Substitutions in a minibinder against Cas5

The target is the CRISPR-associated protein Cas5 from Alphaproteobacteria, possibly a single domain of it. The site considered here consists mostly of loops, with a small contribution from strands.

Target sequence: MMQQPFLVFGLAASLGSMGELAGHERRGSLIWPTRSAIIGLMGAALGIERDGDFSALDVLSIDVAIFDAGAPLRDYHTIETIPSAAAKNPNSRPEALRDARGRTNTAITHRDYRTSVFYGIAVRGAGLERIVAALLEPHFTLYVGRKSCPLAAPTGAKIVEAVSAEAALEHLKAPLWRKESVKAHLLVTDDPEGEVVTDVPLDRSSWHFATRRVGLRPVNIMAGG

Starting binder, 63 residues: MKRRYKGYDVEISKDDDGLYISINGKRYLFAPKKFYKNIDLEALLDVVPENIKFFKKQFSYLN

Backbone model:
Amino acid sequence: MMQQPFLVFGLAASLGSMGELAGHERRGSLIWPTRSAIIGLMGAALGIERDGDFSALDVLSIDVAIFDAGAPLRDYHTIETIPSAAAKNPNSRPEALRDARGRTNTAITHRDYRTSVFYGIAVRGAGLERIVAALLEPHFTLYVGRKSCPLAAPTGAKIVEAVSAEAALEHLKAPLWRKESVKAHLLVTDDPEGEVVTDVPLDRSSWHFATRRVGLRPVNIMAGG
Amino acid sequence: MKRRYKGYDVEISKDDDGLYISINGKRYLFAPKKFYKNIDLEALLDVVPENIKFFKKQFSYLN
Repeated sequence: MMQQPFLVFGLAASLGSMGELAGHERRGSLIWPTRSAIIGLMGAALGIERDGDFSALDVLSIDVAIFDAGAPLRDYHTIETIPSAAAKNPNSRPEALRDARGRTNTAITHRDYRTSVFYGIAVRGAGLERIVAALLEPHFTLYVGRKSCPLAAPTGAKIVEAVSAEAALEHLKAPLWRKESVKAHLLVTDDPEGEVVTDVPLDRSSWHFATRRVGLRPVNIMAGG
Repeated sequence: MKRRYKGYDVEISKDDDGLYISINGKRYLFAPKKFYKNIDLEALLDVVPENIKFFKKQFSYLN
């Protein structure tokens, strides 16, 4: 087994948003942060604007260790809409048109969060030193999925030489304010026979994502303390 | 719970909505009450002042 450089860092937050996409209906929620969320976080650290150049990040290999997937929290949001057709002929939303005087069209959306999460991230590829520096002194605020889900601890980013992501991730420390030690028993990694997820950014300006397959590999990783 | 550190007043407090961190009077929700788990308040009070630049940046952006 050859040693290779891994960038490892921790994502600890009191709230995290996993696998949600904008829209009227929620898709199933993951218990780990998506590839697009992790790349977005590294881009934010580097100061890359949403319409900026993510090409160096989009080619990185990323593994996720689940130290604490937390507990689910569902938050309801009401979206008030006023159809443009309300002033003319109705064409698609009959209930909204009938209720135009006193009430507007109402849509209910669900935002799924997880509380008290802790994940270990292992990254392979080129340019890791620049990313480590950025994660230690981020340009923009770092968050898990949504801006309302800021990190609750510094990332602890560093580069380690290791034979595997599992070995590299043992160099992480859990946040000191956690009362109990944590182990990761699952590593989320690319797996051609795994589950389909839609989290590979194709075009961030048009919200196009591609699919990939991920597997949950059994591991036994102790975050240091 | 309070600590003064190099000119910063850091406070950990709780109310009906959850656990808060305050830095120089600005309050930020750290953890919601009903999902409050495994947080060592003494250790949190130590960690925030030792990482004050991180927490100030996180909170100033959200406010």

Every structure and binding outcome here is computed, not measured. Each mutant is compared with the parent, the best design so far. The first parent has no reliably modelled position on the target, so its residues have no known contacts.

Which way, if any, does F55I, in the binder's second helix, move predicted binding? Downward. The mutant also lacks a reliable pose, so contacts cannot explain the drop.

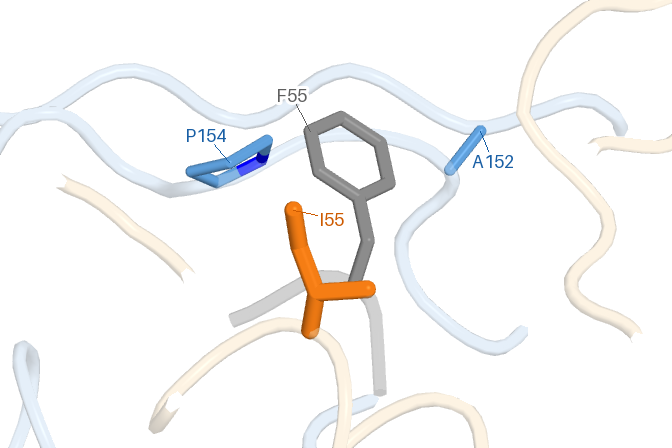
Binder substitution F55I with target A152 and P154, showing the old side chain in gray, the new one in orange and target residues in blue. Each close-up shows one of several predicted models, with close polar atoms joined by dashes; only those that persist from model to model count as bonds in the text.

How does F54R, one position earlier in that helix, compare with the parent? It probably underperforms. A charged side chain replaces an aromatic ring, but no dependable complex emerges to show why that matters.

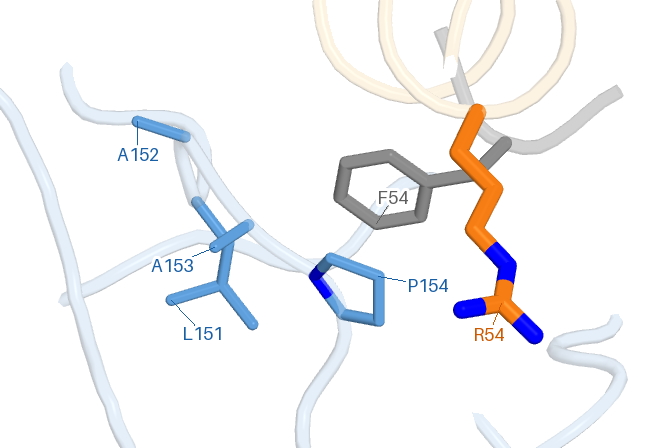
Binder substitution F54R with target L151, A152, A153 and P154.

Is predicted binding better after L44K, in the binder's first helix, or not? It is worse. The mutant's placement is uncertain, and the loss of a hydrophobic side chain is only a possible cause.

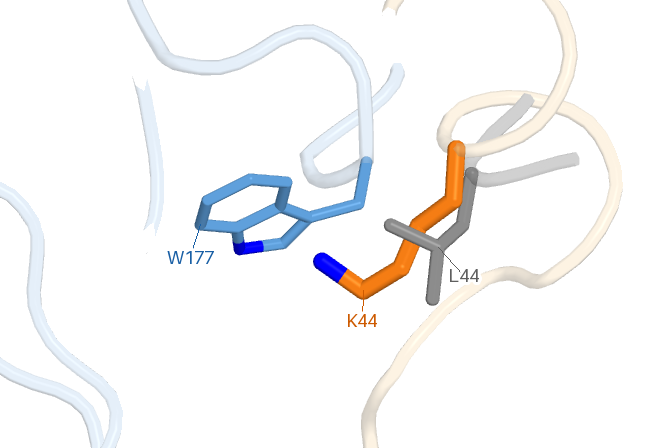
Binder substitution L44K with target W177.

Does K57E, a charge reversal in the second helix, disrupt association with the target? Yes, in the prediction it does. Neither version docks convincingly, which leaves the reason open.

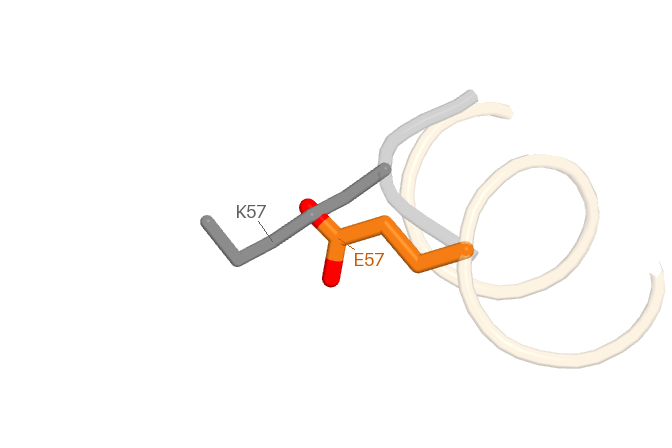
Binder substitution K57E, with the old binder laid onto the new pose and no target residue close enough to draw.

In what direction does A43F, in the first helix, shift expected binding? Downward. The added bulk brings no trustworthy pose, and there are no contacts to interpret.

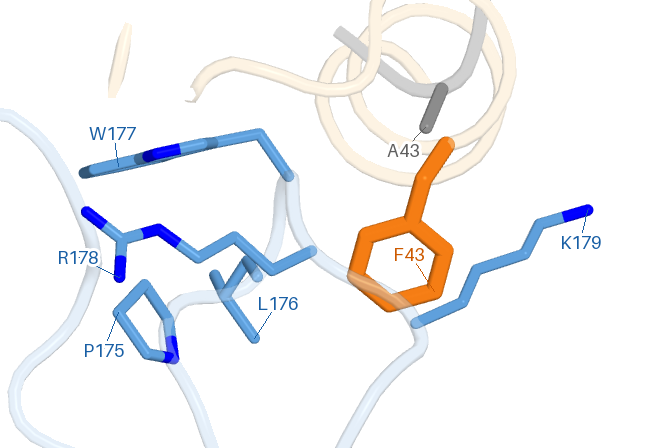
Binder substitution A43F with target residues P175 through K179.

How does the binder fare with I39A, in the loop before the first helix? It probably falls short of the parent. Its position on the target stays unresolved, and so does the cause.

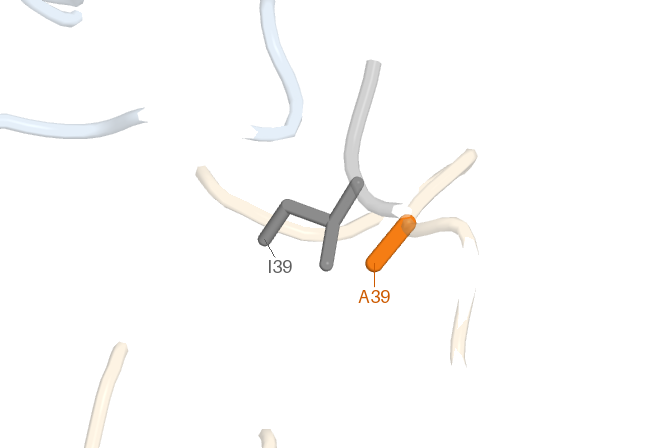
Binder substitution I39A, with the old binder laid onto the new pose and no target residue near enough to show.

Is binding better after F35A, which removes a ring from a binder loop? Yes, it is predicted to be far better, and this mutant becomes the parent. The binder now has a credible pose, with A35 resting against target S14 and T115 and forming a backbone hydrogen bond to target S116. The phenylalanine may have been too large to let the loop approach this closely.

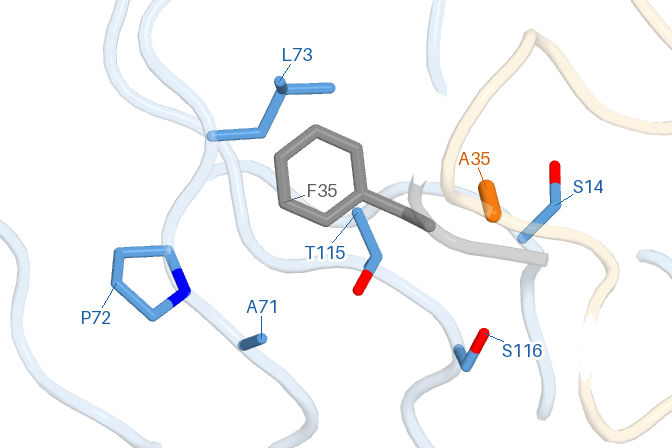
Binder substitution F35A with target residues including S14, L73, T115 and S116.

In this parent, binder K57 hydrogen-bonds to the backbone of target P138 and H139. Does K57E disrupt association here? Yes, modelled association weakens. E57 only grazes target T141. Lysine can donate hydrogen bonds to backbone carbonyls and glutamate cannot, which probably accounts for the loss.

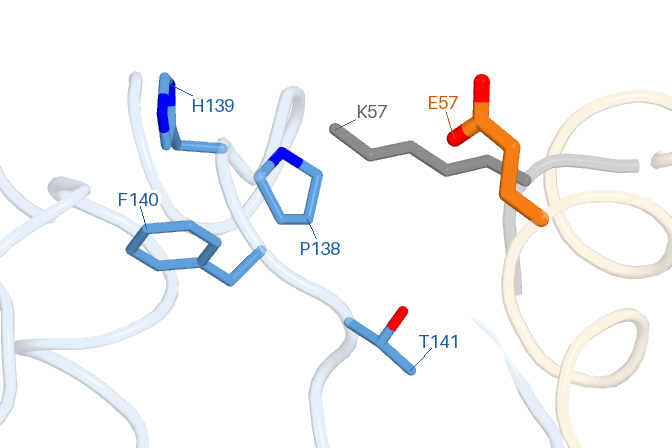
Binder substitution K57E with target P138, H139, F140 and T141.

Binder F55 makes only glancing contact with target A152. Which way does F55I move predicted binding in this parent? Downward. I55 has no lasting contact with the target, and binder Y61 loses its packing against target T141. The ring may help position the second helix, something its own slight contact would not reveal.

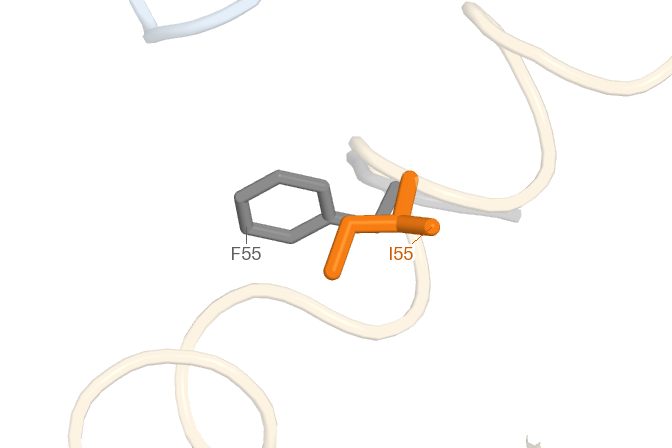
Binder substitution F55I, with the old binder laid onto the new pose and no target residue within drawing range.

Binder I39 lies against target W177. How does I39D compare with the parent? It probably underperforms by a wide margin. The binder no longer has a reliable pose. A charged carboxylate is a poor substitute for a hydrocarbon side chain against tryptophan, and is likely costly to bury there.

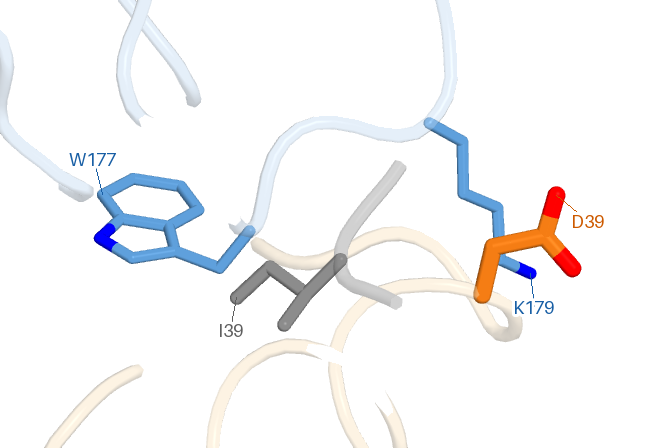
Binder substitution I39D, laid onto the earlier design's pose, with target W177 and K179.

Binder L44 also leans on target W177. Is predicted binding better after L44M, or not? It is much worse. M44 still meets W177, so the contacts do not explain the result. Leucine's branched shape may fit in a way that the more flexible methionine cannot.

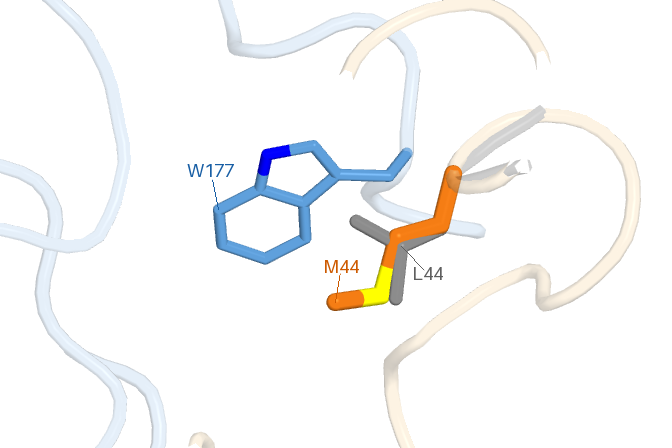
Binder substitution L44M with target W177.

Binder V47, in the first helix, sits against target L176. Does V47L disrupt association? Yes, severely in the model. L47 gives up L176 and only brushes target W177. Binder D40 gains packing with W177, while binder K37 loses its backbone hydrogen bond to target K179. The longer side chain seems to shift the helix and the loop before it.

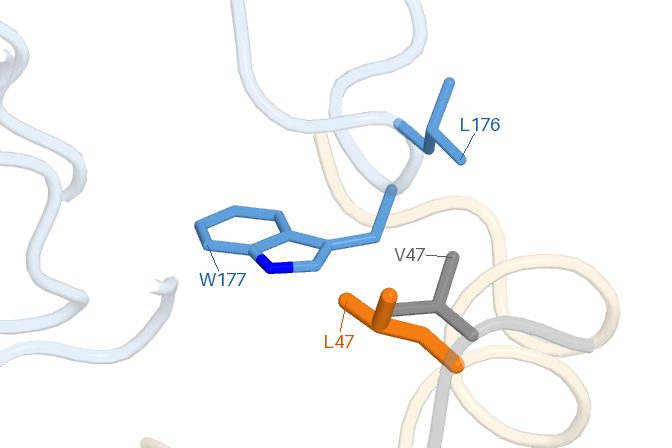
Binder substitution V47L with target L176 and W177.

Binder F59, in the second helix, packs against target P150 and A152. In what direction does F59L move predicted binding? Upward, and this mutant becomes the parent, keeping F35A. L59 has no consistent contact with the target, but binder Y61 now reaches target P150. Removing the ring may let the end of the helix settle more favorably.

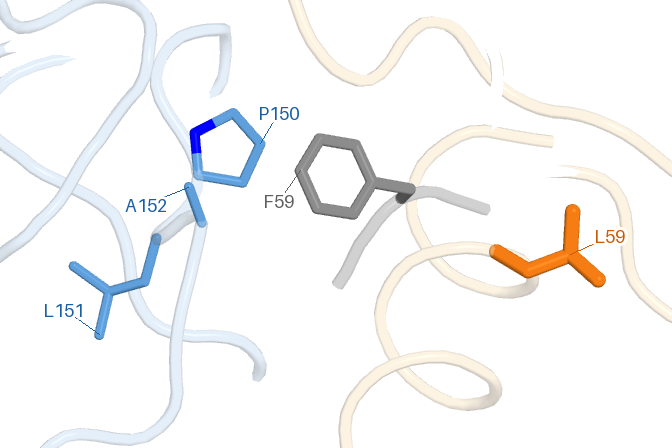
Binder substitution F59L with target P150, L151 and A152.

Binder F55 still just skims target A152. How does F55L measure up to the parent? It probably does far worse. The mutant cannot be placed on the target with confidence. With both isoleucine and leucine faring poorly, the ring may be needed to support the binder's own structure.

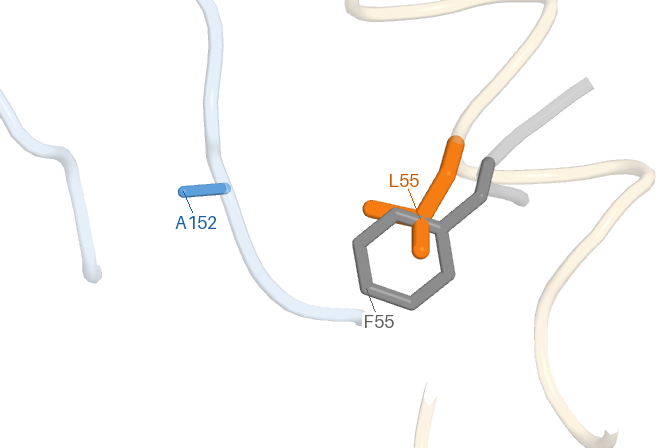
Binder substitution F55L with target A152.

Binder F54 covers target L151, A152, A153 and P154. Is binding better after F54W, or not? It is predicted to be far worse. W54 touches the same residues, and binder Q58 even gains packing with target P150 and a hydrogen bond to the backbone of target L142. These contacts do not account for the drop, though the larger ring may strain the fit.

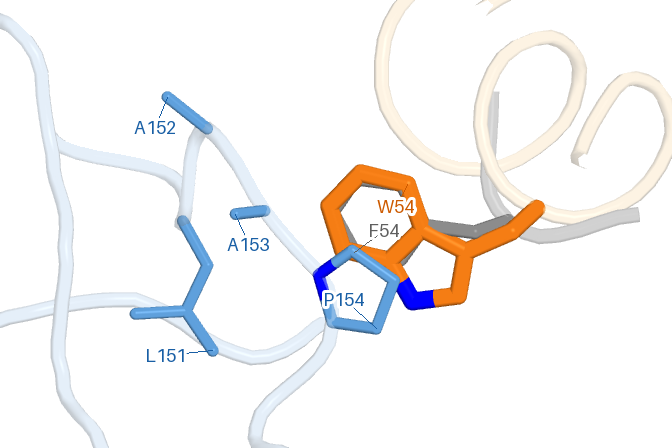
Binder substitution F54W with target L151, A152, A153 and P154.

Binder Y61, near the end of the second helix, packs against target T141, K147 and P150 and hydrogen-bonds to the K147 backbone. Does Y61R disrupt association? Yes, the predicted disruption is large. R61 keeps T141 and K147 but loses P150 and the hydrogen bond, and it brings positive charge close to K147. Lost ring packing and repulsion probably outweigh the bond that binder Q58 gains to the backbone of target L142.

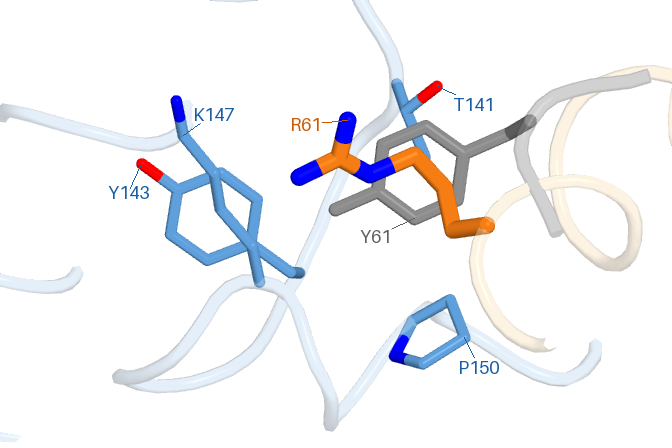
Binder substitution Y61R with target T141, Y143, K147 and P150.

The best design overall carries F35A and F59L. It has a confidently modelled interface and is predicted to bind far better than the starting design.

Final sequence: MKRRYKGYDVEISKDDDGLYISINGKRYLFAPKKAYKNIDLEALLDVVPENIKFFKKQLSYLN

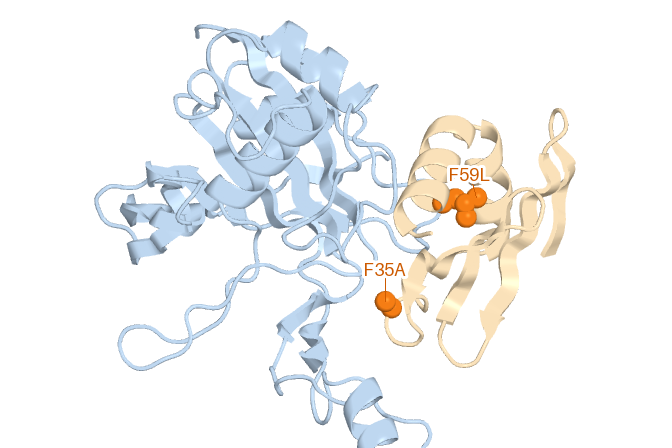
The whole final complex, with the target in pale blue, the binder in pale orange and the side chains that differ from the start as orange spheres.

Against this target, the predictions favor closely fitted hydrophobic side chains in two areas. Around target L176 and W177, they favor binder I39, L44 and V47, with F30 and A43 also meeting W177 and the loop at K37, N38 and D40 making backbone hydrogen bonds to K179 and W177. Along target P150 to P154, they favor phenylalanine at binder position 54, supported by another at 55, while leucine does better than phenylalanine at 59.

At the edges, the predictions favor a small residue at binder position 35 beside target S14 and T115, a lysine at 57 to bond with the backbone near target P138, and a tyrosine at 61 against target T141, K147 and P150. Binder K53 also forms a salt bridge with target E137, though no mutant tests it.

The changes to avoid, on these predictions, are charge in the packing around target W177, an acid at binder position 57, positive charge beside target K147, and extra bulk at binder positions 35, 47 or 54. Even conservative swaps at 44, 47 and 55 are computed to be costly, so shape appears to matter as well as chemical class.